How does an antibody grip a surface where oily side chains sit right beside charged ones? That is the problem posed by this largely helical site on the SCP2 sterol-binding domain-containing protein from Peribacillus tepidiphilus. Covering hydrophobic groups can pay, but burying a charge without a partner costs. Every structure and outcome we will see is computed, not measured.

Here is the target: MSELLKQFIKECNKRNHISLLLPEKGMYVKILIGESQYGFFISKEAITLELSEESHTIVQIECNLQTATAWLSGKMKLQELINQKTMKVKGSFRDVLRLESIVMLAKPY

Here is the starting antibody Fv: VH: DVQLQQSGAELVRPGASVKLSCKASGYTSTDYDVHWVKQTPVHGLEWIGAIYFEDGDTAYSQKFKGKATKTADKSSSTAYMELRSLTSEDSAVYYCTITTFETFSPAYWGQGTLVTVSS VL: DIVMTQSPKSMSMSVGERVTLSCKASENIAYKISWYQQKPEQSPKLLIYGESTRATGVPDRFTGSGSATDFTLTLSSVQAEDLADYYCGQYLVDHRTFGAGTKLELK

Here is the predicted structure of the unmutated complex.
């Protein structure tokens, strides 16, 4: 999981056109896999693994490792995973749509 | 089965205001975004802005800031757009369209409202 | 703004011909493209979204393909009822933008 997330963040930060989707306020994404917690912060400048003391969870994802891998690699759309009930998502609809667009633009290969 | 019913055609004088409506039926969730689009022969389809029913937030194209104001009534599933200080350049067909949680795409369009501004 | 460039501007064809319409985005829009059919005096009707997913009720002769910036709508065998304007649009960002359209005419 940590290696997959590091690769995803690296791809996001390479791609200048993702800047169109970066929110003016920071967006914190929390990923829950069993008892493990992972996260990344989306800001106007970059996407980072940093844990912010001011972090307000904007979007929360709950799934297993296989589902998270399919999602962050761009193999399956977030909407498909929600409809299959293999992923639970908490956050505003607008933020969830933004997040899906970012993940798909970061699709490496 | 989702349908978007828009208000009827408007014939108005320059300088006036008009308030357009878009009512959704057949969709019971409040998890959708309403977008407004202007169509003219010269400029084609132009995005005006959106209203987000979940929290009532709005977004506007820079071109239409100050021209358009959007509101929503969750209880009637109706979005509104007011166009003010009308000129002949505001004569167009105005569409509403929604993006829903089911598809994450702009799946449904209203029938359009013709606005004609004439002196 | 993300510019959507459609080609051709118009085309004339006979029933049964294969037609390919092009739409190019000025930036990577992933799969966030939609295709619309608009007949005279009607609103746009969604044909394809998510790059290749047909909307409910859309005939199999309509197929979408492409990726990132280069997208196509293909009609495998044009029918008389397919006479219309065809638009692409991106919905990657809230500020949606549309192509100028392709007009399909019968010979």
């Amino acid at each position: 999981m940590s290696e997959l997330l590091k690769q995803f963040i690296k791809e996001c930060n390479k791609r200048n056109h993702i800047s169109l989707l970066l929110p003016e306020k920071g967006m914190y994404v929390k990923i829950l896999i069993g008892e493990s917690q992972y996260g990344f912060f989306i800001s106007k400048e970059a996407i980072t693994l940093e844990l912010s003391e001011e972090s307000h969870t904007i979007v929360q994802i709950e799934c297993n490792l296989q589902t998270a891998t399919a999602w962050l690699s761009g193999k399956m759309k977030l909407q498909e995973l929600i409809n299959q009930k293999t992923m639970k998502v908490k956050g505003s609809f607008r933020d969830v749509l933004r997040l899906e667009s970012i993940v798909m633009l970061a699709k490496p290969y | 089965d989702v349908q978007l019913q828009q208000s009827g055609a408007e014939l108005v004088r320059p300088g006036a205001s008009v308030k357009l409506s878009c009512k959704a039926s057949g969709y019971t969730s409040t998890d959708y975004d309403v977008h407004w689009v202007k169509q003219t022969p010269v400029h084609g389809l132009e995005w005006i802005g959106a209203i987000y029913f979940e929290d009532g937030d709005t977004a506007y194209s820079q071109k239409f800031k100050g021209k358009a104001t959007k509101t929503a009534d969750k209880s009637s599933s109706t979005a509104y757009m007011e166009l003010r200080s009308l000129t002949s350049e505001d004569s167009a067909v105005y569409y509403c369209t929604i993006t829903t949680f089911e598809t994450f795409s702009p799946a449904y369009w209203g029938q359009g409202t013709l606005v004609t501004v004439s002196s | 703004d993300i510019v959507m460039t459609q080609s051709p501007k118009s085309m004339s064809m006979s029933v049964g011909e294969r037609v390919t319409l092009s739409c190019k985005a000025s930036e990577n829009i992933a799969y966030k493209i939609s295709w619309y059919q608009q007949k005279p005096e009607q609103s746009p009707k969604l044909l394809i979204y998510g790059e290749s997913t047909r909307a409910t009720g859309v005939p199999d002769r309509f197929t979408g393909s492409g990726s990132a910036t280069d997208f196509t709508l293909t009609l495998s065998s044009v029918q008389a009822e397919d006479l219309a304007d065809y638009y692409c649009g991106q919905y990657l960002v809230d500020h949606r933008t549309f192509g100028a359209g392709t007009k399909l005419e019968l010979k």

Numbering runs sequentially along each chain. Residues marked heavy or light are the antibody's, and the rest are the target's. Each trial edits the template, meaning the best design so far, and is compared with it.

## Trial 1: heavy 103

We begin in CDR-H3 with heavy T103I, where the threonine only grazes Gln79. The result is a poorer predicted binder, so the template stays. Isoleucine makes no closer contact, and salt bridges from light Lys32 to Glu100 and light Asp94 to Arg94 disappear. The local contacts do not explain those losses.

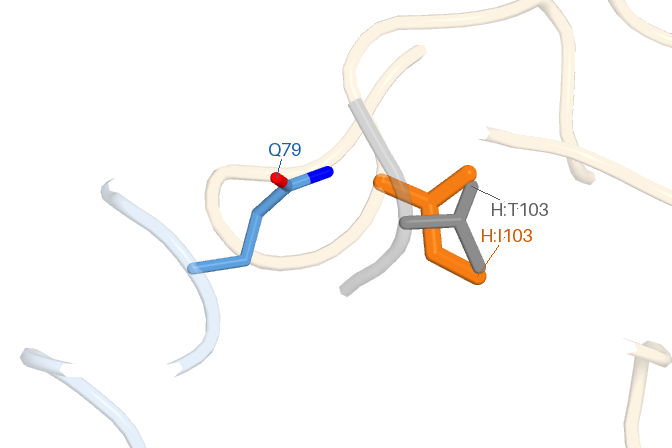
Heavy T103I beside Gln79, with the old side chain gray, the new one orange and target residues blue. Dashes in these pictures mark polar contacts in a single prediction; the description keeps to bonds found in a majority of the models.

## Trial 2: heavy 31 and 54

Next come heavy D31N in CDR-H1 and heavy E54R in CDR-H2. The aspartate brushes Phe93, and the glutamate rests against Ser92. This pair gives a better predicted binder and becomes the template. Heavy Asn31 hydrogen-bonds to the backbone of Gly91 and Phe93, while heavy Arg54 also reaches the Gly91 backbone. Offering donors to exposed backbone may help, though we cannot divide the credit.

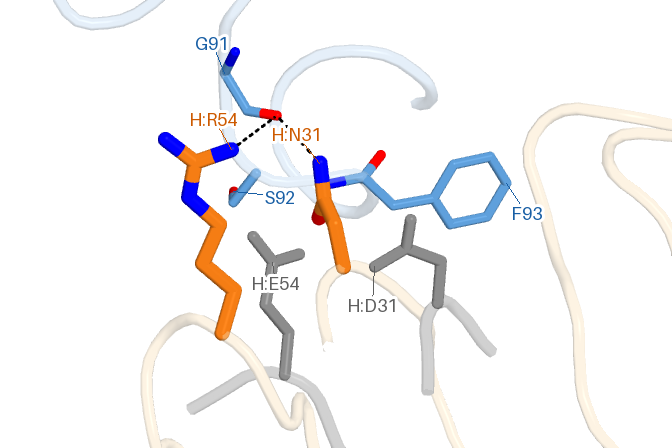
Heavy D31N and E54R with Gly91, Ser92 and Phe93.

## Trial 3: heavy 104 and light 28

Heavy F104R replaces a ring nestled among Leu78, Gln79, Ile82, Phe93, Leu97 and Glu100. Light N28Y changes a CDR-L1 residue lying against Leu105. We get a far poorer predicted binder and keep neither. No reliable pose emerges. A charge in that mostly oily hollow is a plausible cause, but the tyrosine may contribute.

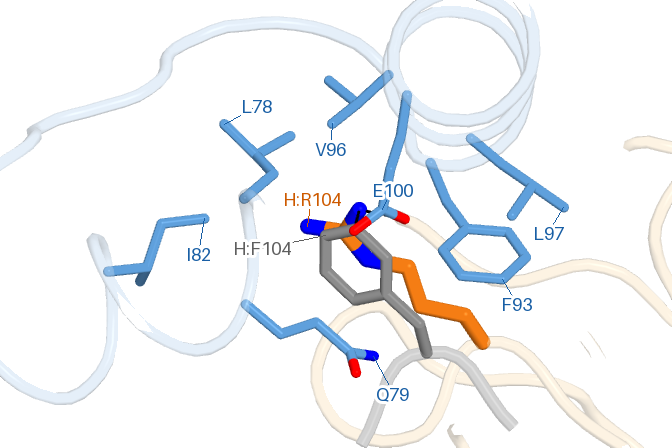
Heavy F104R amid Leu78, Ile82, Phe93 and Leu97.

## Trial 4: heavy 31 and light 92

Heavy N31D alters the asparagine bonded to Gly91 and Phe93. Light L92V shortens a CDR-L3 leucine that contacts Ser101 and Leu105. Together they make a poorer predicted binder, and the template stands. Aspartate keeps the Phe93 bond but loses Gly91. Valine retains a backbone hydrogen bond to Ser101, yet seems too short to pack as leucine does. Either loss could matter.

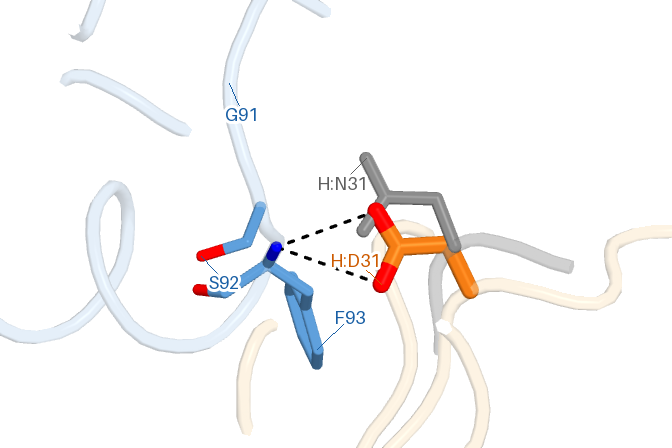
Heavy N31D next to Gly91, Ser92 and Phe93.

## Trial 5: light 92

Light L92F, alone, puts a ring in place of that leucine on Ser101 and Leu105. It is a poorer predicted binder and is set aside. Phenylalanine keeps both contacts and adds Leu21, while heavy Glu102 loses a backbone bond to Asn83. Perhaps the ring shifts the fit; extra contact evidently guarantees nothing.

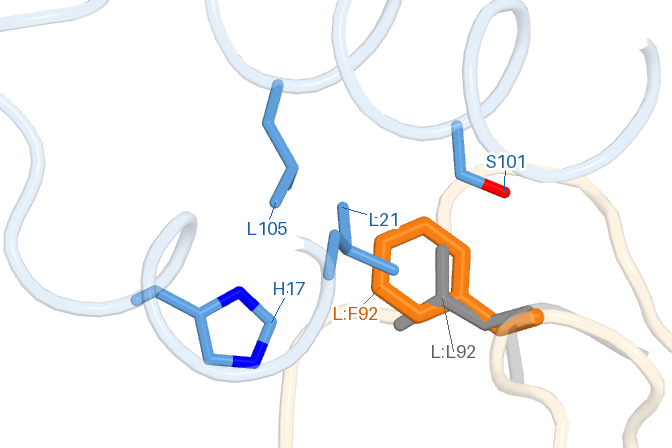
Light L92F with Leu21, Ser101 and Leu105.

## Trial 6: heavy 31

Heavy N31G removes the side chain lying along Gly91, Ser92 and Phe93. This leaves a poorer predicted binder, so asparagine stays. Glycine makes no lasting contact with the target. Some side chain seems useful here, whether to touch the target or to limit the loop's flexibility.

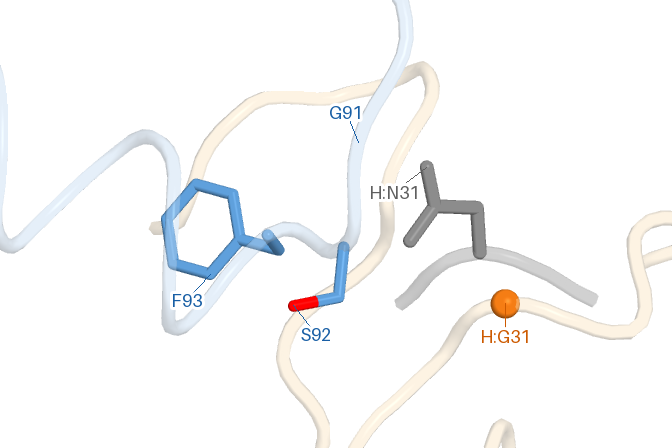
Heavy N31G opposite Gly91, Ser92 and Phe93.

## Trial 7: heavy 31 and light 31

Heavy N31T changes the same backbone-binding asparagine, and light Y31K replaces a tyrosine spread across Lys77 and Met104. The design is a far poorer predicted binder, and both edits are dropped. Its pose is too uncertain to read. Trading a broad ring for a positive charge near Lys77 could hurt, although threonine's part is unresolved.

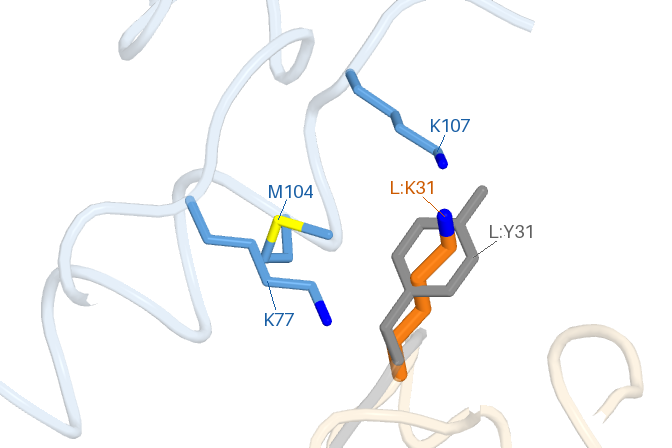
Light Y31K near Lys77, Met104 and Lys107.

## Trial 8: light 32

Light K32L changes a CDR-L1 lysine that leans on Glu100 and hydrogen-bonds to Ser101. Out comes a better predicted binder, our new template. Leucine simply packs against Ser101. Lysine has no salt bridge to Glu100 in the preceding template, so the likely benefit is covering this helix without burying a poorly compensated charge.

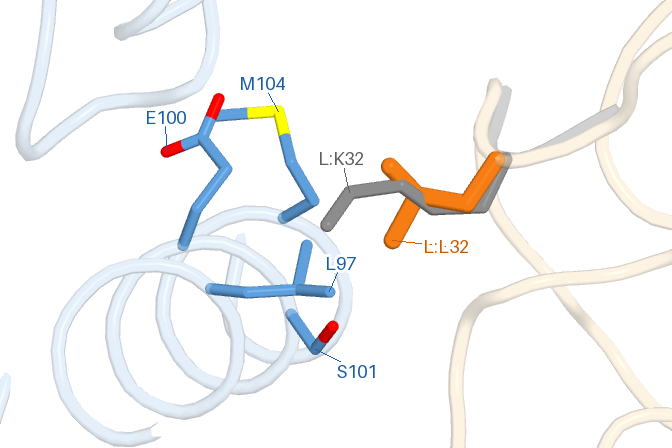
Light K32L facing Leu97, Glu100, Ser101 and Met104.

## Trial 9: heavy 31

Now heavy N31D appears alone, again replacing the partner of the Gly91 and Phe93 backbone. It is about as good a predicted binder, and the template is unchanged. Aspartate only skims Phe93, while light Tyr31 and light Leu32 gain contacts. The asparagine's hydrogen bonds therefore look dispensable. That points toward heavy E54R in trial 2 and light L92V in trial 4, tentatively, since the template has changed.

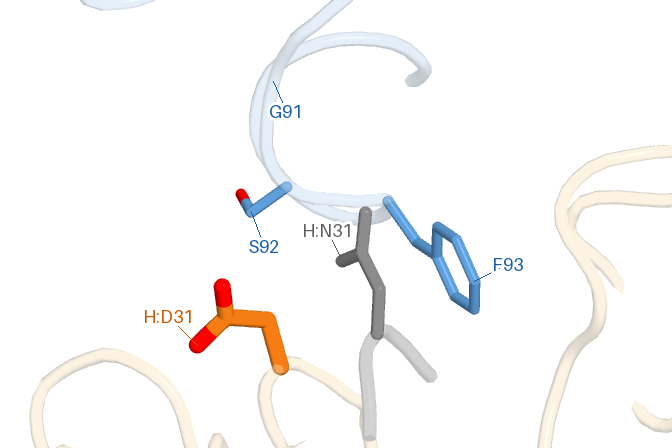
Heavy N31D alongside Gly91, Ser92 and Phe93.

## Trial 10: heavy 52 and light 92

Heavy Y52F takes the hydroxyl off a CDR-H2 ring lying on Arg94, and light L92Y replaces the leucine on Ser101 and Leu105. A poorer predicted binder results, so we keep the template. Phenylalanine still meets Arg94, while tyrosine reaches Leu21 but loses Leu105. Given trial 5, the ring at light 92 is the likelier cause.

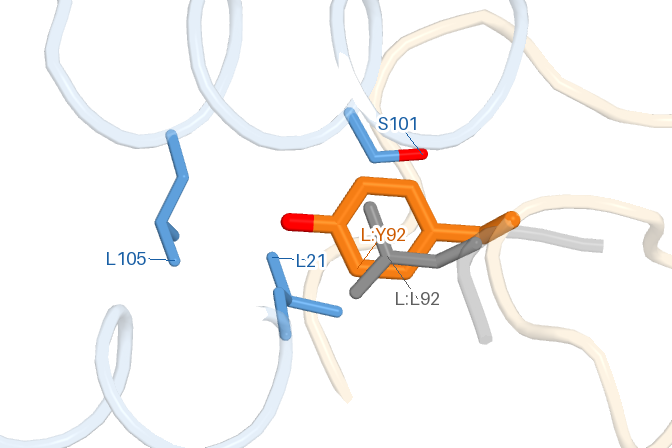
Light L92Y with Leu21, Ser101 and Leu105.

## Trial 11: heavy 104 and light 31

Heavy F104L shrinks the residue touching Gln79, Phe93 and Leu97. Light Y31R replaces the tyrosine that covers Lys77 and Met104 and hydrogen-bonds to Glu100. The combination is a far poorer predicted binder and goes no further. No dependable pose is found. Leucine may underfill the hollow, or arginine may repel Lys77; neither edit is tested alone.

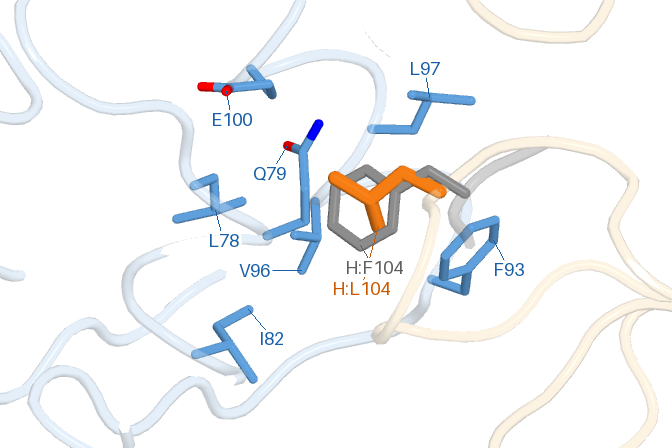
Heavy F104L among Gln79, Ile82, Phe93 and Leu97.

## Trial 12: heavy 52

Heavy Y52Q exchanges the ring on Arg94 for an amide. This is neither a better nor a poorer predicted binder, and tyrosine stays. Glutamine still contacts Arg94 and adds a hydrogen bond to Ser92. Arg94 gains a salt bridge to heavy Asp33 and loses one to light Asp94. These trades may cancel, and a ring appears unnecessary.

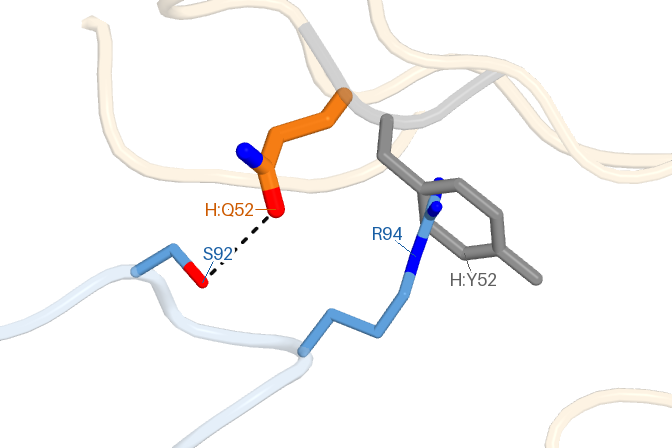
Heavy Y52Q beside Ser92 and Arg94.

## Trial 13: heavy 99 and 101

Heavy T99P and F101L both sit in CDR-H3. The old residues each touch Phe93, and the phenylalanine also meets Val96. Here we have a better predicted binder, and both edits enter the template. Proline and leucine preserve those contacts. Heavy Phe104 gains Val96, and heavy Asp33 bonds to the Arg94 backbone, while heavy Asn31 loses its backbone bonds. Proline may stiffen the loop and leucine may fit more snugly, but their effects are not separated.

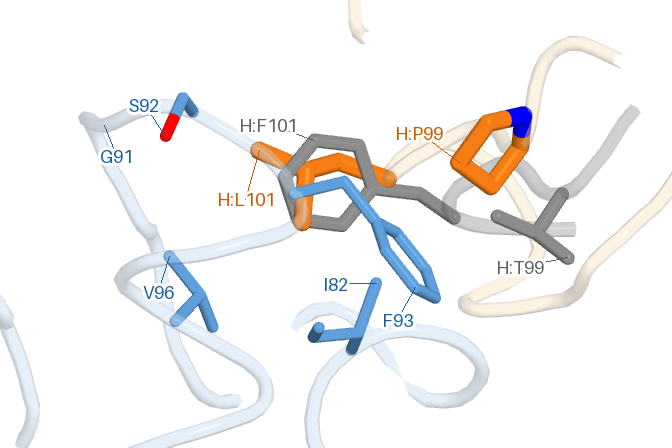
Heavy T99P and F101L around Phe93 and Val96.

## Trial 14: heavy 57 and light 92

Heavy D57E lengthens a CDR-H2 acid paired with Arg94. Light L92T replaces the leucine now touching Leu21, Ser101 and Leu105. This yields a far poorer predicted binder, which we discard. Glutamate keeps the salt bridge, but threonine scarcely reaches Ser101, and heavy Phe104 loses Phe93. Lost hydrophobic packing is the likelier explanation, though glutamate may share the blame.

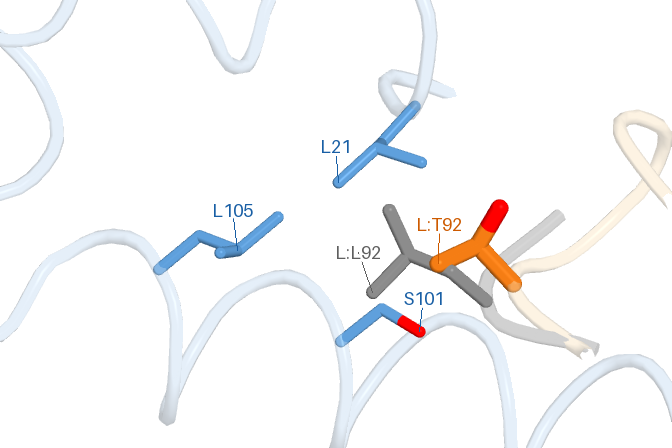
Light L92T opposite Leu21, Ser101 and Leu105.

## Trial 15: light 49 and 50

Light Y49L changes a framework tyrosine resting on Gln79. Light G50E adds a side chain in CDR-L2, where the backbone hydrogen-bonds to Lys77. The outcome is a poorer predicted binder, and the template holds. Leucine largely lets go of Gln79, while glutamate picks it up and keeps the backbone bond. CDR-L1 loses contacts with Ser101, Met104 and Leu105, suggesting that one or both edits shift the light chain.

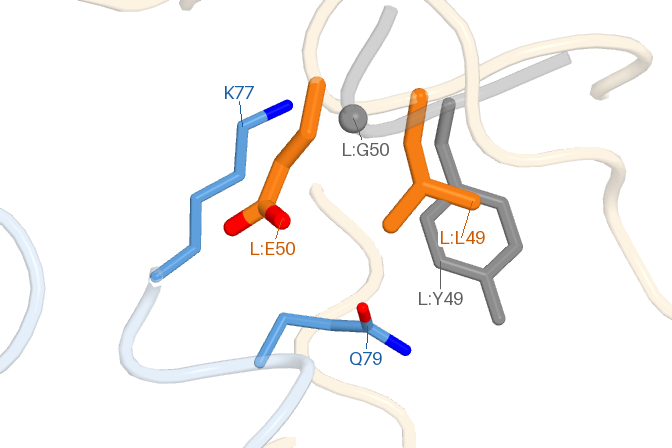
Light Y49L and G50E beside Lys77 and Gln79.

## What the target asks for

The best design is the template from trial 13, carrying heavy D31N, E54R, T99P and F101L, plus light K32L. It is a far better predicted binder than the start, with a confidently modelled interface.

Here is its sequence: VH: DVQLQQSGAELVRPGASVKLSCKASGYTSTNYDVHWVKQTPVHGLEWIGAIYFRDGDTAYSQKFKGKATKTADKSSSTAYMELRSLTSEDSAVYYCTIPTLETFSPAYWGQGTLVTVSS VL: DIVMTQSPKSMSMSVGERVTLSCKASENIAYLISWYQQKPEQSPKLLIYGESTRATGVPDRFTGSGSATDFTLTLSSVQAEDLADYYCGQYLVDHRTFGAGTKLELK

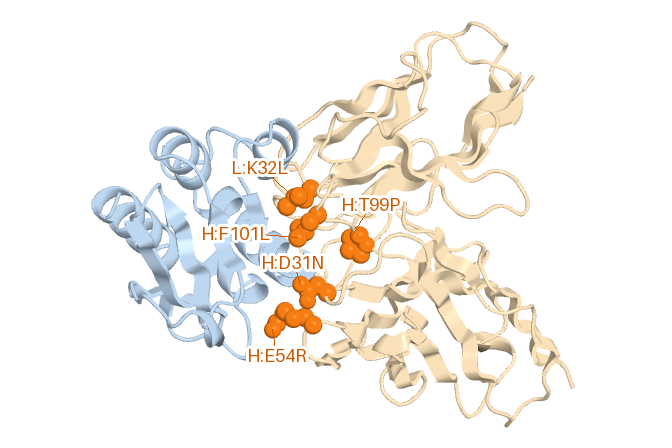
The final complex, with the target pale blue, the binder pale orange and side chains that differ from the start as orange spheres.

The predictions favor a hydrophobic center: heavy Pro99 and Leu101 on Phe93, and heavy Phe104 in the hollow lined by Leu78, Ile82, Val96 and Leu97. Along the helix, they favor leucine over lysine at light 32, and leucine at light 92 against Leu21 and Leu105. Light Tyr31 spans Lys77, Glu100 and Met104.

Around that center, modelled charges find partners. Heavy Asp55 and Asp57 meet Arg94, light Glu51 meets Lys77, and heavy Arg54 pairs with Asp95 despite lying near Arg94. Heavy 52 accepts tyrosine or glutamine, and heavy 31 asparagine or aspartate.

The predictions argue against glycine at heavy 31, isoleucine at heavy 103 and phenylalanine at light 92. On the weaker evidence of paired edits, they also discourage tyrosine or shorter side chains at light 92, a positive charge at light 31, losing the ring at heavy 104, and changing light 49 and 50 together.